The target is 50S ribosomal protein L14e from a Candidatus Bathyarchaeota archaeon.

Target sequence: MPRDVLRPGRICMITRGRDRGKKCVIVGVVDDSHVLVTGPKELNGVKRGRKNIIHLMPLDETVKIRVNSRDETVLAAIEKSGLKQFMTELVRIEKPR

Starting antibody Fv, each chain numbered sequentially: VH: QVQLQQSGAEVKKPGESLKISCEASGYTFTNFFIGWVRQMPGKGLEWMGIIDPGDSATRYSPPFQGQVTITADRSITTAYLEWSSLKASDTAMYYCARTNRKDGRLTFAPWGQGTLVTVSS VL: DIQMTQSPDSLAVSLGERATINCESSQTLRDSRSGRNYLAWYQQKPGQPPKLLISWGSTRASGVPDRFSGSGSGTSFTLTISSLQAEDVAVYYCQQTYFFETTFGQGTRLEIK

A model of the two together, with the target as the first chain:
Amino acid sequence: MPRDVLRPGRICMITRGRDRGKKCVIVGVVDDSHVLVTGPKELNGVKRGRKNIIHLMPLDETVKIRVNSRDETVLAAIEKSGLKQFMTELVRIEKPR
Amino acid sequence: QVQLQQSGAEVKKPGESLKISCEASGYTFTNFFIGWVRQMPGKGLEWMGIIDPGDSATRYSPPFQGQVTITADRSITTAYLEWSSLKASDTAMYYCARTNRKDGRLTFAPWGQGTLVTVSS
Amino acid sequence: DIQMTQSPDSLAVSLGERATINCESSQTLRDSRSGRNYLAWYQQKPGQPPKLLISWGSTRASGVPDRFSGSGSGTSFTLTISSLQAEDVAVYYCQQTYFFETTFGQGTRLEIK
Repeated sequence: MPRDVLRPGRICMITRGRDRGKKCVIVGVVDDSHVLVTGPKELNGVKRGRKNIIHLMPLDETVKIRVNSRDETVLAAIEKSGLKQFMTELVRIEKPR
Repeated sequence: QVQLQQSGAEVKKPGESLKISCEASGYTFTNFFIGWVRQMPGKGLEWMGIIDPGDSATRYSPPFQGQVTITADRSITTAYLEWSSLKASDTAMYYCARTNRKDGRLTFAPWGQGTLVTVSS
Repeated sequence: DIQMTQSPDSLAVSLGERATINCESSQTLRDSRSGRNYLAWYQQKPGQPPKLLISWGSTRASGVPDRFSGSGSGTSFTLTISSLQAEDVAVYYCQQTYFFETTFGQGTRLEIK
């Protein structure tokens, strides 16, 4: 079975809503169109929650985590990967929506 | 047996509104995204946007954001592409297409037959 | 914003001979964890909608003849028609599917020589 880019450990940019331009880590798959993500909130304000994959843009960066890892575990994985500052930097969006 | 049947060709004037349709059959409508693709006369393919019919989530290609509206009606398994005010530059063939998979892969199969929209004074 | 550039813009090939169409992306389409390439090919015959030929860089869609094959990885991909048939006259498009903001190449017109 081929693996999808949008799977646990992938870092994405959020493309819609109040969190637009912020980054998140995929921590689980909810269904064919939805994933569970976290910033985690303590790091960059993105609450753990469900997102339609249509509103995510995968980035090159990944972290190594188990499915449904808790936010503190995700934070530790981000720190271990040297990505803490990266996760807090906003992605510039050229055209406003 | 999977089919996308589009509404017929349209001839419109600048400033008029238009809503074209894409009726899906032969599969569970909410299991796949529907995308819209523009092809201007003699030109290539341009992705305009997609909709998840399950929750009405949409994503537009930047040039089309705010220029068109994509909607779906689950009760009649139909997706729509709508302009509030057409321009002559909107003259093109418009295709709807179903994603081959829902899991974030925007490969399209099948495609509708296309709706030719002609906008002229 | 991944740019997709095809070459050549047009191509004339004799019946029964090999046709080769190239596609380059401005950034990698390969997922490093899975090794998969997020590249598709479409055929559009005159007066018809596009038809999916290849997904994942090299996987033929159902009903596509064996003479069509896709190869390449990362940023460089090739569509090959091993023995051109008259019915293969079409415009061919590559498409990156790595991002939801998917983009198509400009197209390659294939004609019989």

All structures and binding effects here are computed, and none has been checked by experiment.

Problem. Suppose heavy D103N and light Y98G are both present. Does the starting design become a poorer binder?

Solution. Yes, a far poorer one by prediction, so the start remains the incumbent, the best design so far. Light Y98 in CDR-L3 rests on target V5 and P58, while heavy D103 in CDR-H3 only grazes target I53. The mutant cannot be placed reliably on the target. Losing the ring and loosening the loop with glycine is a plausible cause.

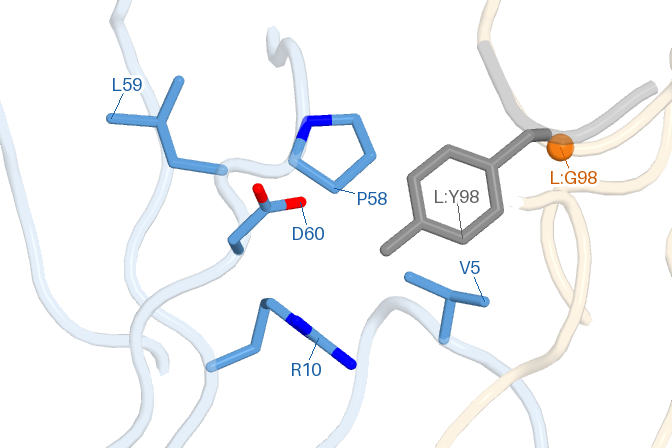
Light Y98G is overlaid on the earlier pose, with the old side chain gray, the new residue orange and target V5, R10 and P58 blue. Dashes in these pictures mark polar contacts in a single prediction; the text follows the consensus of the predictions, so the two can differ.

Problem. Does heavy I50F impair binding?

Solution. Yes, predicted binding is impaired, and the incumbent stays. Both residues at this CDR-H2 position lie against target I54. Heavy R101 gains a hydrogen bond to target S33, but heavy F33 loses its packing there, suggesting that the larger ring disturbs its neighbors.

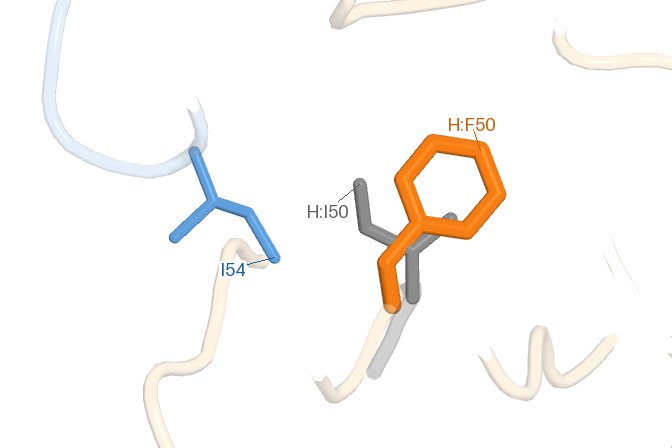
Heavy I50F is shown beside target I54.

Problem. Hypothetically, would heavy K102V make binding worse or better?

Solution. Worse in the model, so lysine is kept. Heavy K102 in CDR-H3 reaches target D32, whereas valine merely brushes target I53. A long, positive side chain probably suits that acidic neighbor better.

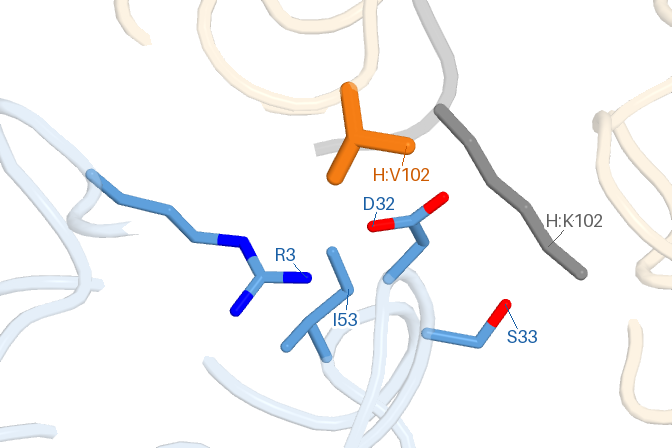
Heavy K102V appears with target D32, S33 and I53.

Problem. In your assessment, does heavy D103N/T107S damage binding?

Solution. It doesn't; predicted binding improves, and this mutant becomes the incumbent. Heavy N103 keeps a faint contact with target I53 and also skims target D4 and D32. Heavy position 107, also in CDR-H3, has no lasting contact before or after. Removing a negative charge near target aspartates may help, though neither substitution is tested alone.

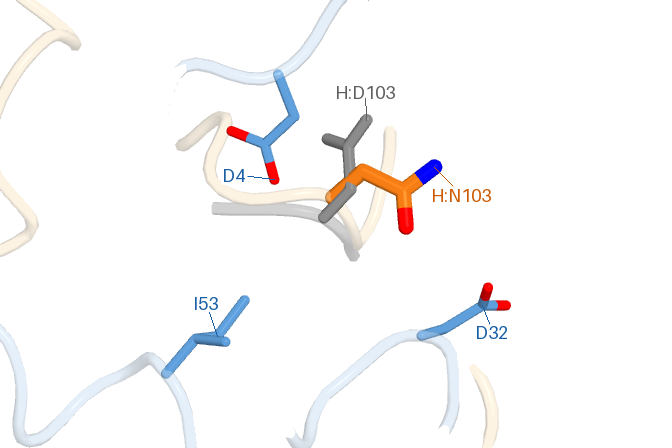
Heavy D103N is drawn with target D4, D32 and I53.

Problem. In your view, does light Y98F make the antibody stick better?

Solution. No, computed binding worsens, and tyrosine stays. Light Y98 sits against target V5 and P58, while phenylalanine hardly reaches P58. The salt bridge from light D31 to target R7 also disappears. The hydroxyl may help position the ring.

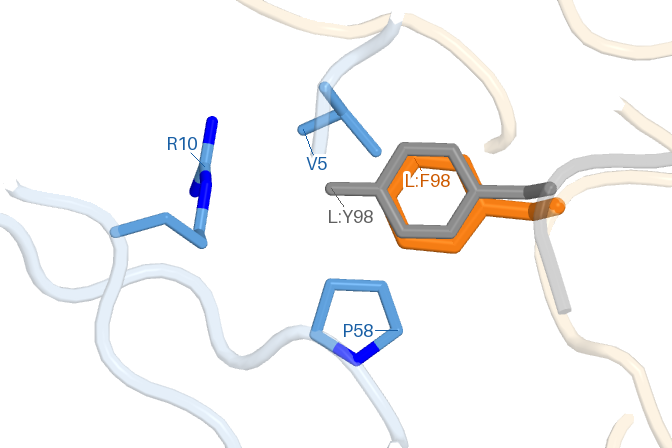
Light Y98F is shown with target V5, R10 and P58.

Problem. If light R36P/F99L were the only difference from the incumbent, would binding remain the same?

Solution. No, it is predicted to fall sharply, and the pair is dropped. Light position 36 in CDR-L1 trades target R3 for P2. Light F99 in CDR-L3 covers target M57 and P58, but leucine makes no lasting contact, and heavy T58 loses its backbone hydrogen bond to target H55. Lost aromatic packing, proline's backbone constraint or both could be responsible.

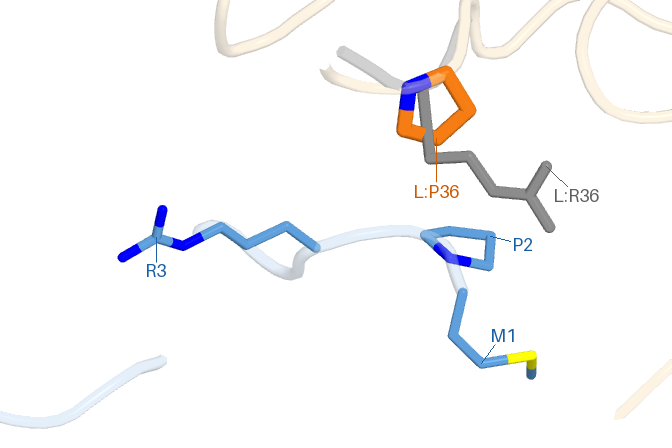
Light R36P appears with target M1, P2 and R3, the old binder overlaid on the new pose.

Problem. Suppose heavy K102H is introduced. Does the antibody become a poorer binder?

Solution. Yes, a much poorer one in the model, so the incumbent holds. Lysine's packing against target D32 dwindles to a glancing touch, and light R33 loses its hydrogen bond to the backbone of target P8. Histidine is shorter and mostly neutral, so, as with valine, reach and charge may be what is missing.

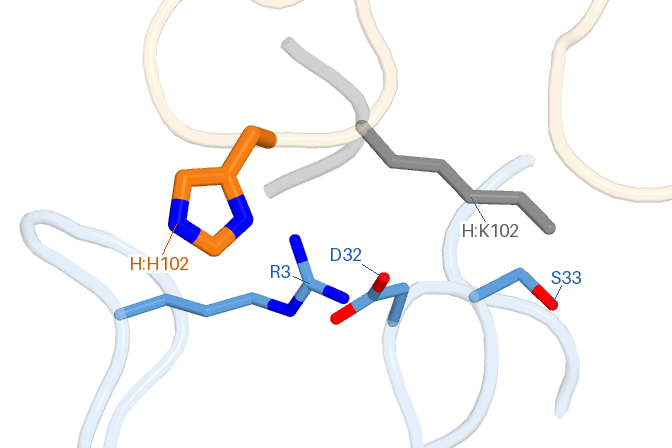
Heavy K102H is drawn with target R3, D32 and S33.

Problem. Does light T102I impair binding?

Solution. No; predicted binding is about the same, and the substitution is not adopted. Neither residue at this CDR-L3 position engages the target steadily. Light D31 loses its salt bridge to target R7 at no evident cost, so that same loss is unlikely to explain light Y98F by itself.

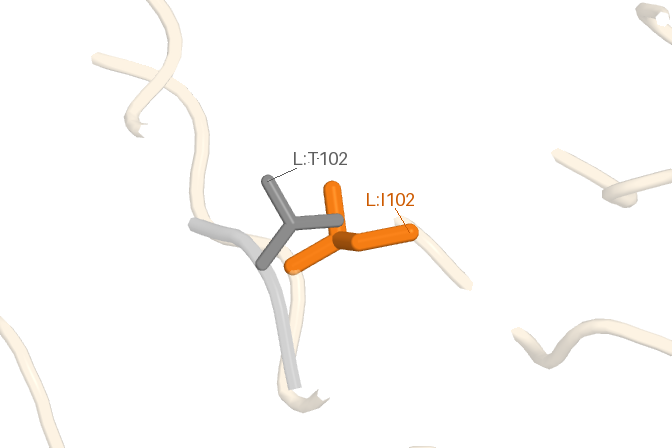
Light T102I is shown with no target residue close enough to draw.

Problem. Would heavy K102F/A109E with light S32L/F99V make binding worse or better?

Solution. Far worse by prediction, and all four are discarded. In the incumbent, heavy K102 meets target D32 and light F99 covers target M57 and P58, while heavy A109 and light S32 lack stable contacts. The mutant has no dependable bound structure. The two contacting positions are natural suspects, but their effects cannot be separated from the rest.

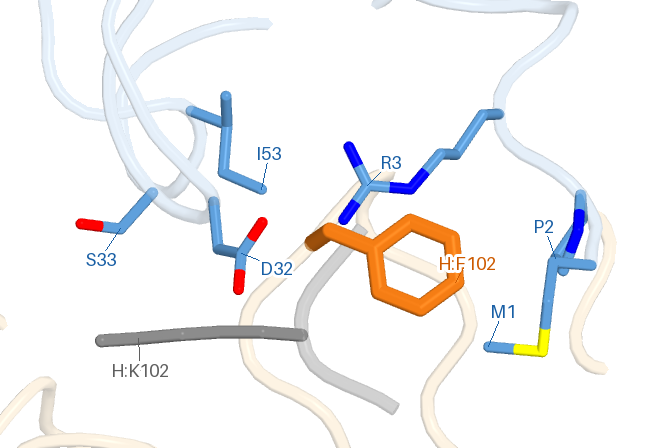
Heavy K102F appears with target R3, D32, S33 and I53.

Problem. Would you judge that heavy F33W with light R33Q damages binding?

Solution. It does; modeled binding suffers, and the incumbent stays. In CDR-H1, heavy W33 keeps phenylalanine's packing on target I53 and I54 and now hydrogen-bonds to target S33. In CDR-L1, light Q33 gives up arginine's contacts with target R7, P8 and T62. The antibody shifts, and light D31 loses target V5 and its salt bridge to target R10. These losses seem to outweigh the new bond.

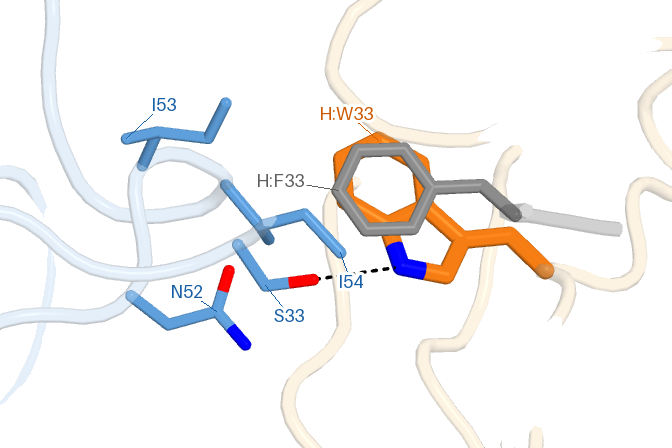
Heavy F33W is shown with target S33, I53 and I54.

Problem. Do you expect heavy T58I/G104L with light R33L/F100Y to make the antibody stick better?

Solution. No, predicted binding is weaker, and the set is rejected. Heavy L104 adds packing on target V5, L6 and P58 where glycine has none, and light Y100 keeps target I53 and I54. Light L33 removes a positive charge near target R7 and R10 and rests on R10 and T62, but forfeits the bond to target P8. Backbone hydrogen bonds from heavy T58 to target H55 and heavy R59 to target L56 also vanish. The added nonpolar contact may not repay those bonds.

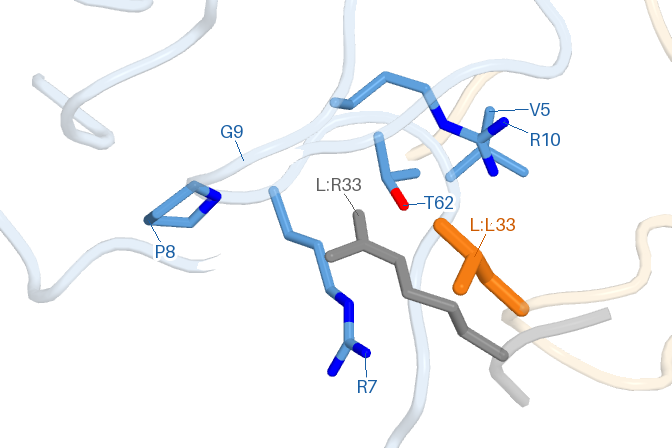
Light R33L is drawn with target R7, P8, R10 and T62.

Problem. If heavy F33Y/K102F were the only change, would binding remain the same?

Solution. No, a large decrease is predicted, and the incumbent is unchanged. Heavy F33 lies against target S33, I53 and I54, and heavy K102 against target D32. The mutant's placement is too uncertain to read new contacts. The result fits the other lysine replacements, though the added hydroxyl could also contribute.

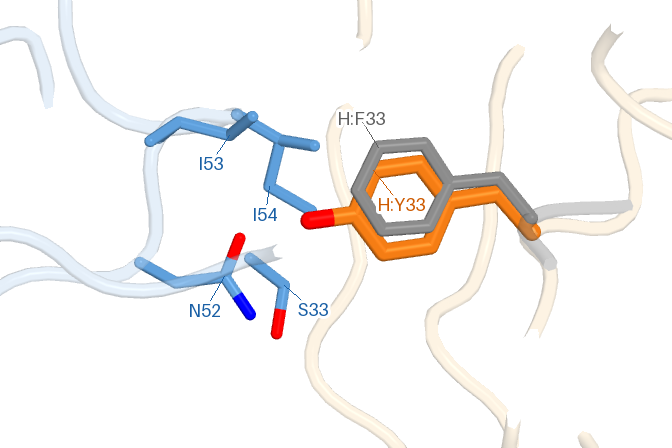
Heavy F33Y is overlaid on the earlier pose near target S33, I53 and I54.

Problem. Suppose heavy N100R and light D31F/G35L/G57D are present. Does the antibody become a poorer binder?

Solution. No, a better one by prediction, and all four enter the incumbent. Light D31 in CDR-L1 touches target V5 and forms salt bridges with target R7 and R10. Phenylalanine instead spreads across target V5, R10, P58 and L59. Exposed salt bridges compete with water, so covering this largely nonpolar patch may be worth more. Light R33 also leaves the like-charged target R7. The other three positions have no steady contacts before or after, but indirect contributions remain possible.

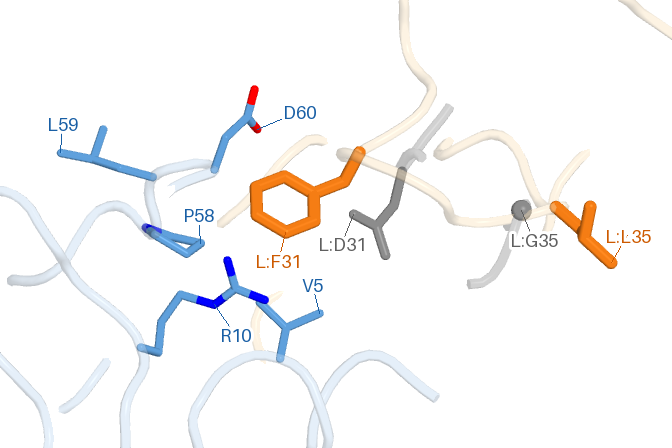
Light D31F/G35L appears with target V5, R10, P58 and L59, the old binder overlaid on the new pose.

Problem. Does light F100R impair binding?

Solution. Yes, severely in the model, so phenylalanine stays. Light F100 in CDR-L3 nestles against target L6, I53 and I54. Arginine retains the isoleucines and hydrogen-bonds to the backbone of target I53, but loses target L6. Placing a charge among nonpolar side chains probably costs more than the bond returns.

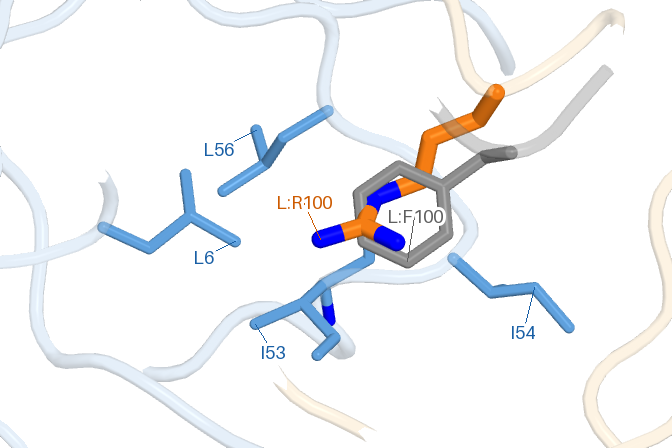
Light F100R is shown with target L6, I53, I54 and L56.

Problem. Hypothetically, would heavy R101F with light S32L make binding worse or better?

Solution. Worse, as computed, and neither is kept. Heavy position 101 has no stable contact either way, and light L32 adds only a brush with target R10 to serine's faint contact with target D60. However, heavy K102 loses target D32 and S33, and heavy D55 loses its packing on target H34, suggesting an indirect effect on loop shape.

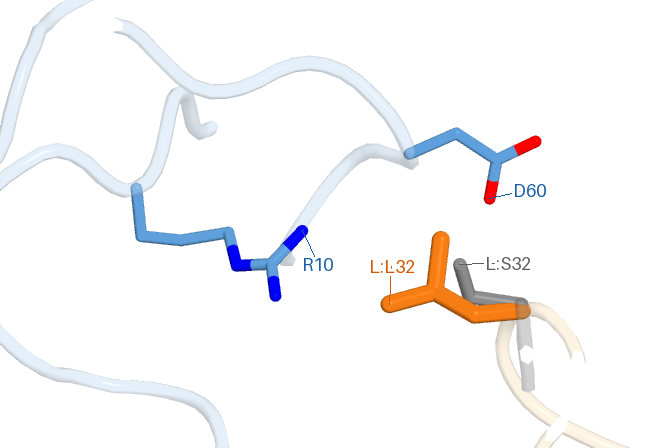
Light S32L is drawn with target R10 and D60.

Problem. In your assessment, does heavy R105F damage binding?

Solution. It doesn't; predicted binding improves, and the mutant becomes the incumbent. Heavy R105 in CDR-H3 only grazes target P2, and phenylalanine has no persistent contact. Heavy N103 gains packing on target V5 and a hydrogen bond to its backbone, while heavy F33, R59 and K102 lose target I53, T15 and D32, respectively. The loop may settle differently, but the contacts do not clearly explain the gain.

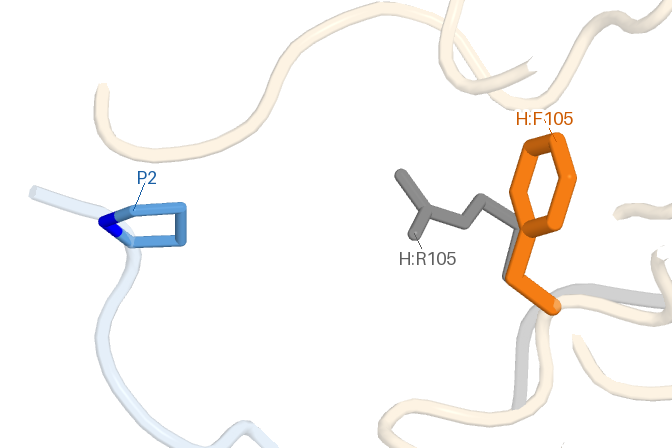
Heavy R105F is shown with target P2.

The best design overall carries heavy N100R/D103N/R105F/T107S and light D31F/G35L/G57D. It is predicted to bind far better than the start, with a confidently modeled interface.

Final sequence: VH: QVQLQQSGAEVKKPGESLKISCEASGYTFTNFFIGWVRQMPGKGLEWMGIIDPGDSATRYSPPFQGQVTITADRSITTAYLEWSSLKASDTAMYYCARTRRKNGFLSFAPWGQGTLVTVSS VL: DIQMTQSPDSLAVSLGERATINCESSQTLRFSRSLRNYLAWYQQKPGQPPKLLISWDSTRASGVPDRFSGSGSGTSFTLTISSLQAEDVAVYYCQQTYFFETTFGQGTRLEIK

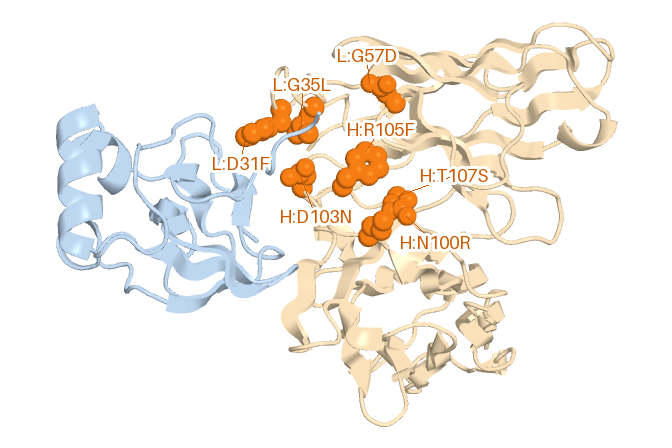
The final complex shows the target in pale blue and the binder in pale orange, with side chains that differ from the start as orange spheres.

The predictions favor aromatic cover for the target's nonpolar surface: light F31 on target V5, R10, P58 and L59, light F99 on target L6 and L56 through P58, and light F100 on target I53 and I54. Heavy F33 and I50 also flank target I54, and light L35 reaches target P2. Polar groups complete the fit. Heavy D52 hydrogen-bonds to target S33 and N52, and heavy D55 to target H34 and N52, while heavy T58, R59 and the neutral N103 make backbone hydrogen bonds with target H55, I54 and V5, respectively.

They also favor keeping light Y98 and heavy K102, although neither is among the final model's main contacts. They disfavor extra bulk at heavy 50, a positive charge at light 100 and, on the evidence of combined substitutions only, smaller aliphatic side chains at light 99.